The target was N(4)-acetylcytidine amidohydrolase from Yersinia pseudotuberculosis serotype IB.

Target sequence: MNREITFFGRFEADILADRKTITIRDSSESDFRSGEVLRVCRNEDGVFFCHIKVKSVTPVTLDGLSERHAEQENMSLDELKKVIKAIYPGLDRFYVIEFTRC

Starting antibody Fv: VH: QITLKESGPTLVKPTQTLTLTCTVSGFSHTVSLDNWIRQPPGKALEWLGVIAHHGYKEYNAAFMSRLTITKDNSKNQVVLTMNNMDPVDTATYYCARRGRDFIYMTLLYWGQGTLVTVSS VL: DIQMTQSPSSLSASVGDRVTITCKASQDISYRLAWYQQKPGKAPKLLIYDASFRNTGVPDRFSGSGYGTDFTFTISSLQPEDIATYFCQQADDFLVTFGQGTKLEIK

Predicted structure:
Amino acid sequence: MNREITFFGRFEADILADRKTITIRDSSESDFRSGEVLRVCRNEDGVFFCHIKVKSVTPVTLDGLSERHAEQENMSLDELKKVIKAIYPGLDRFYVIEFTRC
Amino acid sequence: QITLKESGPTLVKPTQTLTLTCTVSGFSHTVSLDNWIRQPPGKALEWLGVIAHHGYKEYNAAFMSRLTITKDNSKNQVVLTMNNMDPVDTATYYCARRGRDFIYMTLLYWGQGTLVTVSS
Amino acid sequence: DIQMTQSPSSLSASVGDRVTITCKASQDISYRLAWYQQKPGKAPKLLIYDASFRNTGVPDRFSGSGYGTDFTFTISSLQPEDIATYFCQQADDFLVTFGQGTKLEIK
């Protein structure tokens, strides 16, 4: 059985349209492997909506986030940093999970 | 499909210490940001503080001198401790958990609330 | 702290009416605002997040709009079960703050 990853439902359209191709997580979600297929479920209700294939998992610090990461997240870099600080207050070590929809 | 439930209801005397436990059940595993909020009878909601899954904490400045929030991840419990209770602290106390994915500080899951009465 | 000013503080309306509640933030919070319904004796229930998105299971008659500092919550056709107090909440900062609430009654 494939492992799961969740996204809030408002990102479903962006993921399905390939506008969002990365997610940034803390160490608790850093153990995915390149080539691994994950079941994608909505955070709010657990409903499955697609599969993604992990391309890479790369460590990054908050200051190490780039305009390229922001583009892949479909938002501005300032907004990306604000979102990450809101999700993970007080943390500085993150993992960029790059994926493709499959 | 997360359920939060506060312990209680509780009656405490003035100057005593309040301890409330929020038990989280259902599926939720990696990222959490759990809040305590109270509502005095007939009044607005009042945020007390927050604890994240990795131990980060913040408290409302008005309460920080007598407030402690702790989390036991093995029991899925969030504990509020408030010293030196006063009758004005009589309120319904809620635990609430933020949604994880980019809804910022929106409180998606709420406990049913527990009444704390402070009287002699 | 980001202060949230909500109006009106109370409101009485008839079934079928359009109801509008406003919330003003003391600083720019972008779209990061939530609306809650609290029925008597119950915990708040999330209705709207990010200013305009309905939470799962929330009827279409509930909507929200706004950006920056000025936000509006609307019930398009009031139903008897909508008797409740409604709160806005800024979700921009982890130091959470709420509007004082709007008590909605049916005539």

All structures and binding effects described here came from computational prediction, and none was measured.

## Design 1

H:Y104L exchanged an aromatic side chain in CDR-H3 for an aliphatic one. (H: and L: mark the binder's heavy and light chains, target residues have no prefix, and each chain is numbered sequentially.) The starting baseline had no reliable pose, so the tyrosine's partners were unknown. The mutant was predicted to come out level with that poor baseline. It also lacked a credible pose and was set aside.

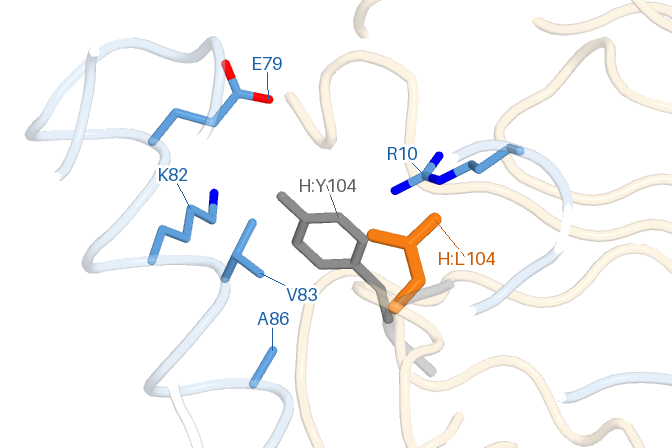
H:Y104L is shown with the old side chain in gray, the new one in orange, and target residues including E79, K82 and A86 in blue. These views use one predicted model apiece and draw its polar contacts as dashes; some don't hold up in repeat predictions, and the text doesn't count them.

## Design 2

H:F102L removed another CDR-H3 ring whose contacts were unknown. Against the baseline, the computed outcome was flat for binding. The complex remained too uncertain to interpret, and the starting sequence was retained.

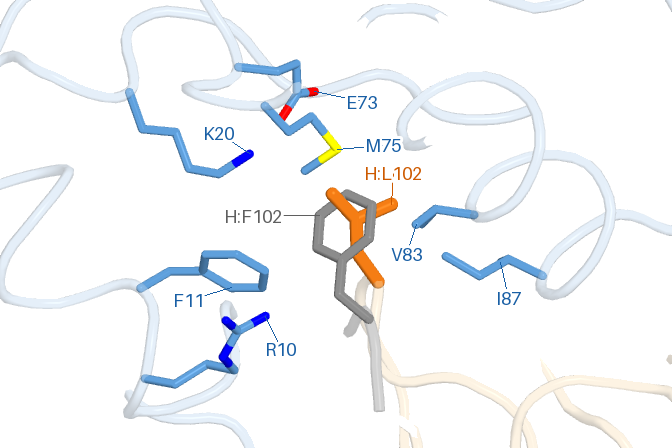
H:F102L is shown with target residues including R10, F11, V83 and I87.

## Design 3

H:L33F, H:H53Y and H:Y104L altered all three heavy-chain CDRs, at positions with no assignable partners. Per the model, the combination probably left recognition of the target as poor as before. No dependable binding mode emerged, and the mutations were dropped.

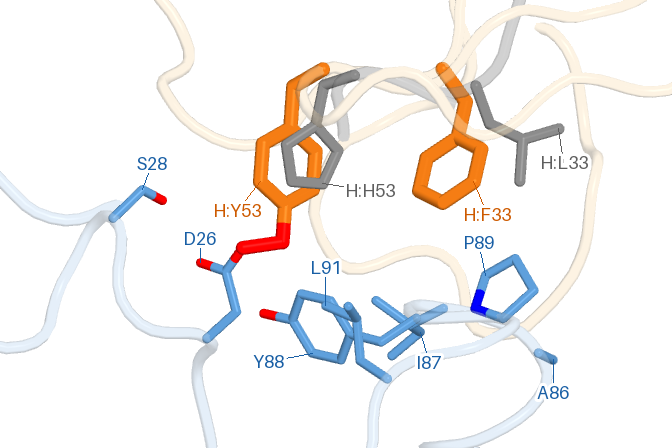
H:H53Y and H:L33F appear with target residues including D26, I87, Y88 and P89.

## Design 4

H:M105F in CDR-H3 and L:R32Y in CDR-L1 replaced flexible side chains, again of unknown contacts, with rings. This variant was a better predicted binder than the baseline and took its place. A pose now emerged, with H:F105 against A86 and L:Y32 against K82. The rings plausibly suited the alanine methyl and lysine stem on this helix, and removing arginine may have eased repulsion from K82. Neither mutation was tested alone.

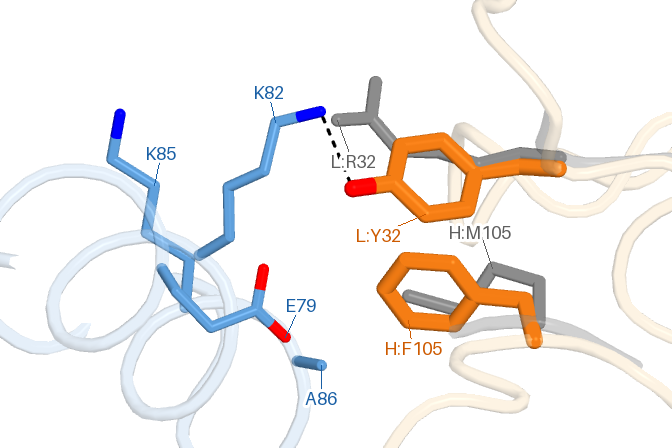
L:R32Y and H:M105F appear with target K82 and A86, with the old binder laid onto the new pose.

## Design 5

H:H53Y, H:F102L and H:F105Y came next. In the baseline, H:H53 rested on Y88, H:F102 on R10 and V83, and H:F105 on A86. If tested, this design would be expected to fall behind the baseline. It no longer had a trustworthy pose, so contacts could not identify the cause.

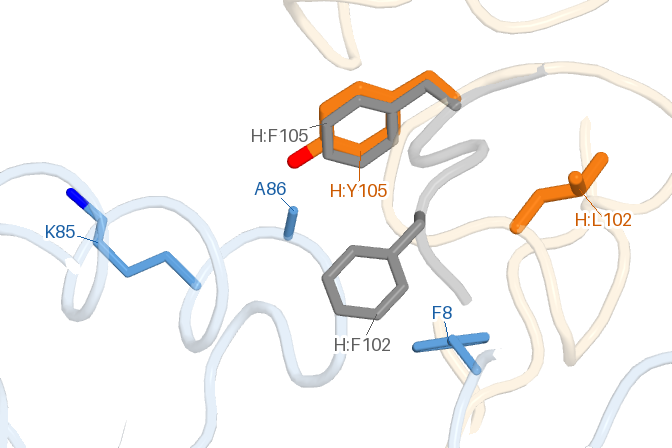
H:F102L and H:F105Y appear with target F8, K85 and A86, with the old binder superposed.

## Design 6

H:H53Y was combined with H:Y104L and L:F94M. H:H53 had touched Y88 and L:F94 had touched P89, while H:Y104 had hydrogen-bonded to E79 and covered K82, V83 and A86. The computed outcome was positive for binding, and all three mutations entered the baseline.

In a shifted pose, H:L104 met A86, L:M94 stayed on P89, and H:Y53 had no consistent partner. H:V31 reached Y88, and hydrogen bonds formed from H:R98 to the I87 backbone and from L:Y32 to E79, although H:H54 lost its bond to the P89 backbone. The benefit may have come from this overall reseating.

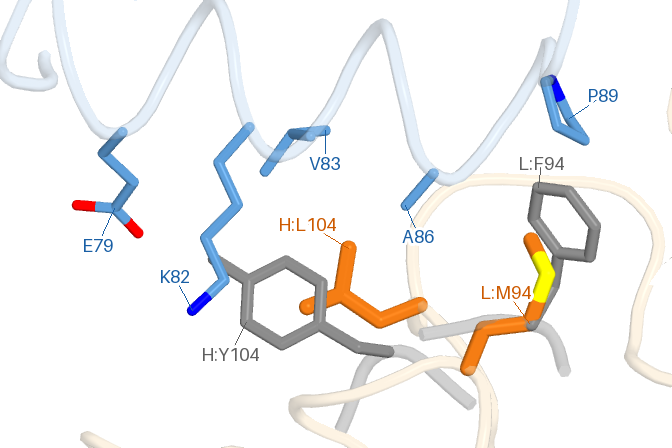
H:Y104L and L:F94M are shown with target E79, K82, V83, A86 and P89.

## Design 7

H:H54M, H:F105W and the framework mutation L:Y49N changed residues that had, respectively, leaned on L91, covered A86 and grazed E44. Per the model, they probably impaired recognition severely. The antibody could not be placed with confidence. Tryptophan may have been too bulky beside A86, but either other mutation could have contributed.

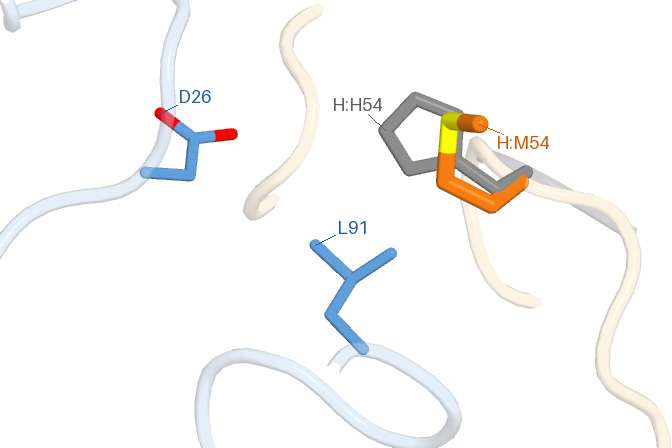
H:H54M is shown with target D26 and L91.

## Design 8

H:G99N added an amide side chain where glycine had only brushed F8. The variant was modelled as about as good a binder as the baseline and was not kept. H:N99 lay against F8 and hydrogen-bonded to N43, while CDR-H1 gained contacts with S28 and E29. The cost of desolvating the amide perhaps offset these gains.

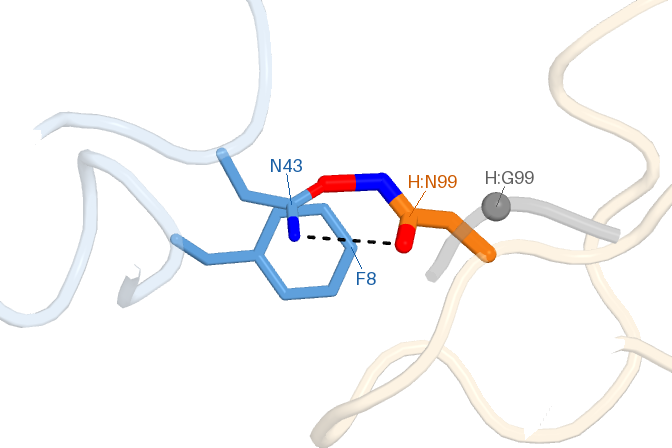
H:G99N is shown with target F8 and N43.

## Design 9

H:R98F and H:R100Q removed positive charges from CDR-H3. H:R98 had hydrogen-bonded to the backbone of A86 and I87, and H:R100 to N43. If tested, the pair should come out roughly level with the baseline, according to the prediction.

H:F98 found no lasting partner, whereas H:Q100 bonded to N43 and touched F8. The pose moved, bringing H:Q1 to D45 and H:F27 to T6, which may have compensated. The baseline kept both arginines.

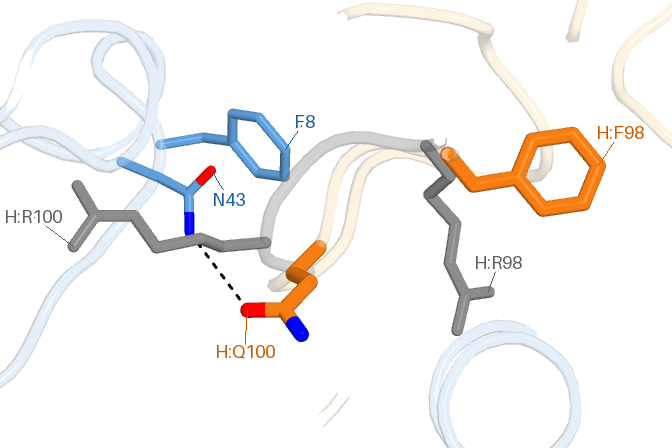
H:R100Q and H:R98F appear with target F8 and N43, with the old binder superposed.

## Design 10

H:T30F and H:D101F put rings in place of a threonine hydrogen-bonded to S28 and an aspartate lying against F8. Against the baseline, the computed outcome was negative for binding.

H:F30 met E29, and H:F101 lay on G9 and R10. The binder shifted, losing the salt bridge from L:D50 to R10 and the packing of H:V31 on Y88 and H:L104 on A86. Accommodating the rings apparently cost more than it returned.

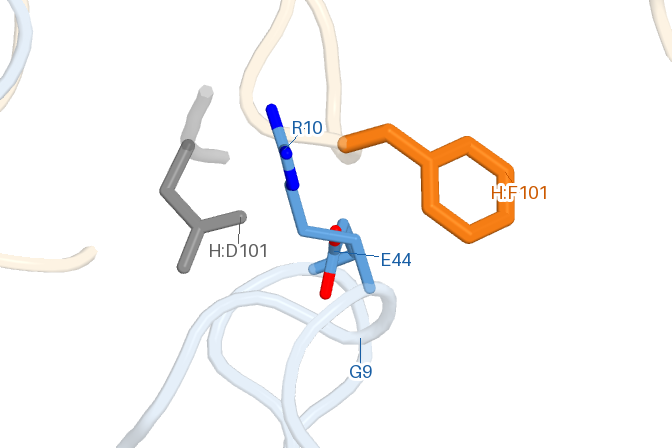
H:D101F appears with target G9, R10 and E44, with the old binder superposed.

## Design 11

H:Y56L, H:R100H and H:D101Q were made together. H:Y56 had covered P89 and G90, H:R100 had bonded to N43, and H:D101 had touched F8. The model indicated that recognition probably suffered.

H:L56 kept the same partners, H:H100 bonded to N43 through its own backbone, and H:Q101 moved to E44. The bridge from L:D50 to R10 disappeared, as it had when H:D101 was last replaced, suggesting a shared cause.

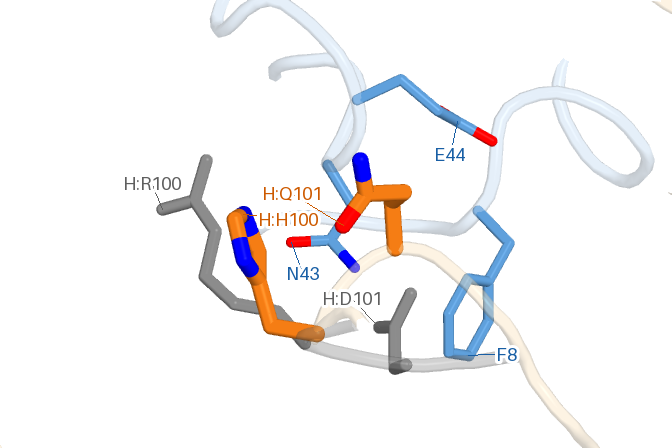
H:D101Q and H:R100H appear with target F8, N43 and E44, with the old binder superposed.

## Design 12

H:R98Y and H:F105S changed residues that both engaged A86, and L:T56N changed one with no regular target contact. The variant was a worse predicted binder than the baseline.

In an altered pose, H:Y98 bonded to the backbone of A86 but not I87, and both H:S105 and H:L104 came away from A86. Thinner hydrophobic cover on this helix was a likely, though unisolated, cause.

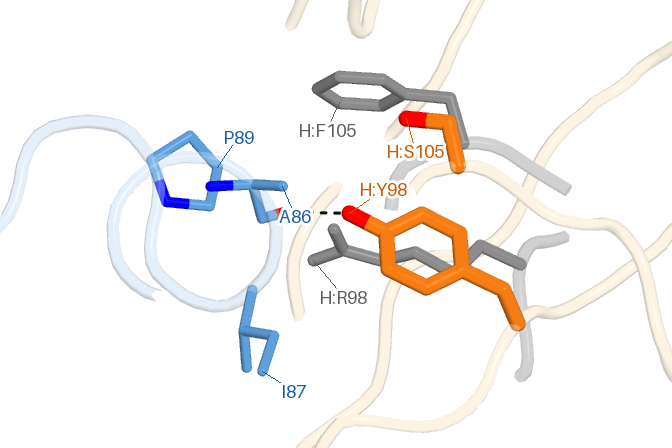
H:R98Y and H:F105S are shown with target A86, I87 and P89.

## Design 13

H:Y56V, H:R100Q and H:F105L shortened side chains that had contacted P89 and G90, N43, and A86, respectively. This design was predicted to finish behind the baseline and yielded no reliable pose. Since H:R100Q had been tolerated in design 9, suspicion fell more on the lost rings.

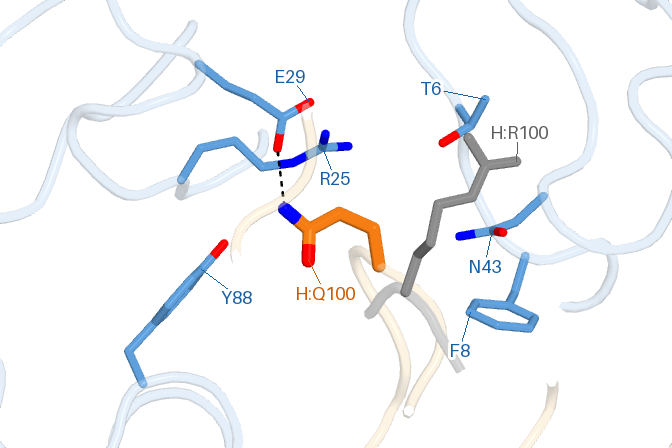
H:R100Q is shown with target residues including F8, R25, N43 and Y88.

## Design 14

H:I103S placed a small polar residue where isoleucine had pressed against F8. The computed effect on binding was positive, and this became the baseline. H:S103 only skimmed F8, so the contacts did not explain the gain. A smaller side chain may have let CDR-H3 settle more comfortably.

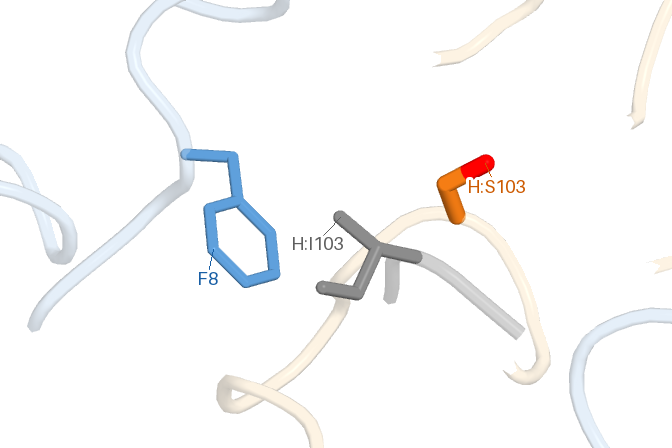
H:I103S is shown with target F8.

## Design 15

H:H29P and H:V31P put prolines into CDR-H1, alongside H:F102D. H:H29 had grazed S28 and E29, H:V31 had rested on I87 and Y88, and H:F102 on F8. Per the model, recognition probably stayed intact, and the baseline stood.

The pose shifted, with H:P29 brushing N43 and H:P31 keeping the valine's partners. H:D102 formed a salt bridge with R10, perhaps balanced by the lost bond from L:Y32 to E79.

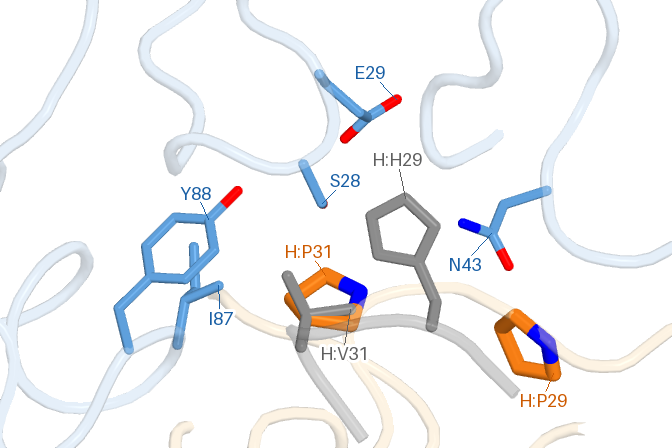
H:V31P and H:H29P are shown with target S28, E29, N43, I87 and Y88.

## Design 16

H:F102M, H:L108Y and L:T56K were combined. H:F102 had touched F8 and L:T56 had touched D45, while H:L108 had no stable partner. Predicted binding was about as good as the baseline's, and none was adopted.

In a changed pose, H:M102 nestled among F8, F11, V83 and I87, but neither H:Y108 nor L:K56 held on to the target. The wider hydrophobic contact may merely have offset the loss at D45.

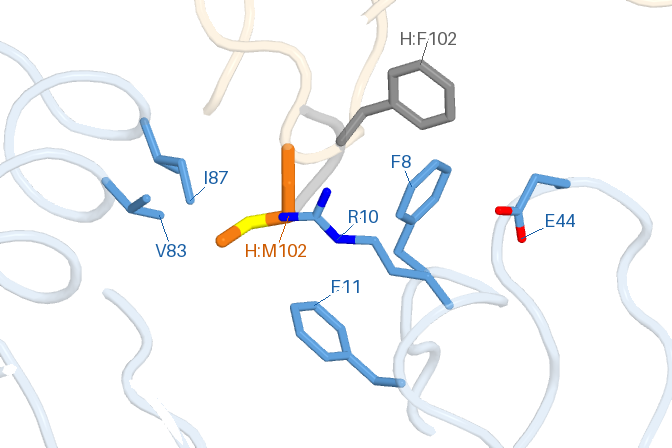
H:F102M is shown with target residues including F8, F11, V83 and I87.

## Design 17

H:F102G removed the side chain that lay on F8. If tested, it would be expected to run about level with the baseline, which stayed unchanged. H:G102 scarcely reached R10 and F11, but H:H29 and H:R100 gained hydrogen bonds to T6, and H:D101 to the F8 backbone. The ring seemed dispensable, possibly because these bonds compensated.

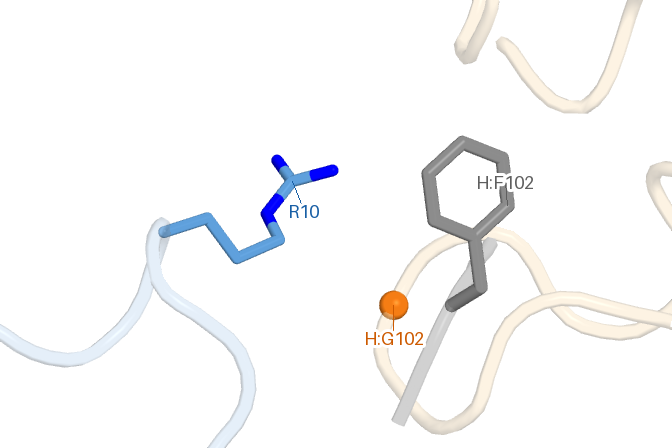
H:F102G appears with target R10, with the old binder superposed.

## Design 18

H:T30F, this time alone, replaced a threonine that hydrogen-bonded to D26 and S28. The computed outcome was positive for binding, and the mutation was carried forward.

H:F30 lay against S28, H:H29 reached N43, and H:Y53 bonded to D26 while resting on Y88. These gains apparently outweighed the threonine's bonds and the contacts that H:V31 and H:R98 lost with I87. The result cast suspicion on H:D101F in design 10, although the baselines differed.

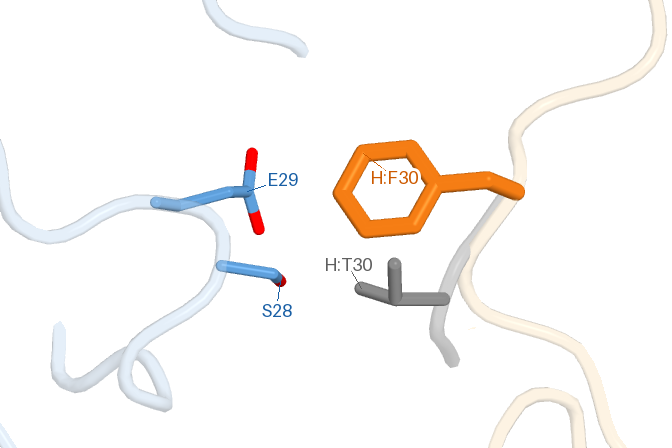
H:T30F appears with target S28 and E29, with the old binder superposed.

## Design 19

H:H54N was paired with L:Y32W. H:H54 had bonded to the P89 backbone and packed against P89 and L91, and L:Y32 had rested on K82. Per the model, the pair probably impaired recognition.

H:N54 kept the hydrogen bond but lost the packing, while L:W32 remained on K82 in a shifted pose. The histidine ring may have mattered beyond its bond, or tryptophan's bulk may have displaced the binder.

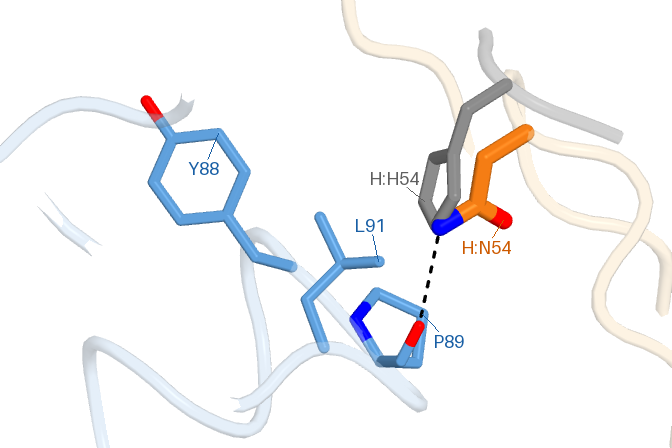
H:H54N is shown with target Y88, P89 and L91.

## What the predictions favored

Design 18 was the best overall, ranking far above the start in predicted binding, with a moderately confident interface. It carried H:T30F, H:H53Y, H:I103S, H:Y104L, H:M105F, L:R32Y and L:F94M.

Final sequence: VH: QITLKESGPTLVKPTQTLTLTCTVSGFSHFVSLDNWIRQPPGKALEWLGVIAYHGYKEYNAAFMSRLTITKDNSKNQVVLTMNNMDPVDTATYYCARRGRDFSLFTLLYWGQGTLVTVSS VL: DIQMTQSPSSLSASVGDRVTITCKASQDISYYLAWYQQKPGKAPKLLIYDASFRNTGVPDRFSGSGYGTDFTFTISSLQPEDIATYFCQQADDMLVTFGQGTKLEIK

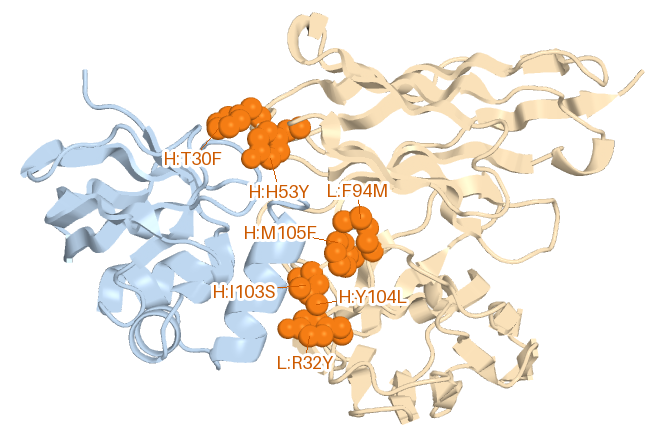
The final complex is shown with the target in pale blue, the binder in pale orange, and side chains that differ from the start as orange spheres.

The predictions favored nonpolar and aromatic cover on the target helix, with H:F105 on A86, H:L104 on K82 and V83, and L:Y32 on K82. The adjoining Y88 to L91 loop was met by rings at H:53, H:54 and H:56, supported by H:V31 and L:M94. Around this packing, L:D50 and L:D92 formed salt bridges with R10 and K82. The clearest evidence, from single mutations, favored small, polar serine at H:103 and phenylalanine at H:30.

H:102 was permissive, accepting glycine alone and aspartate or methionine in combinations, and extra contacts did not by themselves improve a design. Every design that replaced H:F105, L:Y32, H:H54, H:Y56 or H:D101 fell behind, though always with other mutations present. The predictions therefore favored keeping those rings and the aspartate, and avoiding changes that uncovered A86 or broke the salt bridge from L:D50 to R10.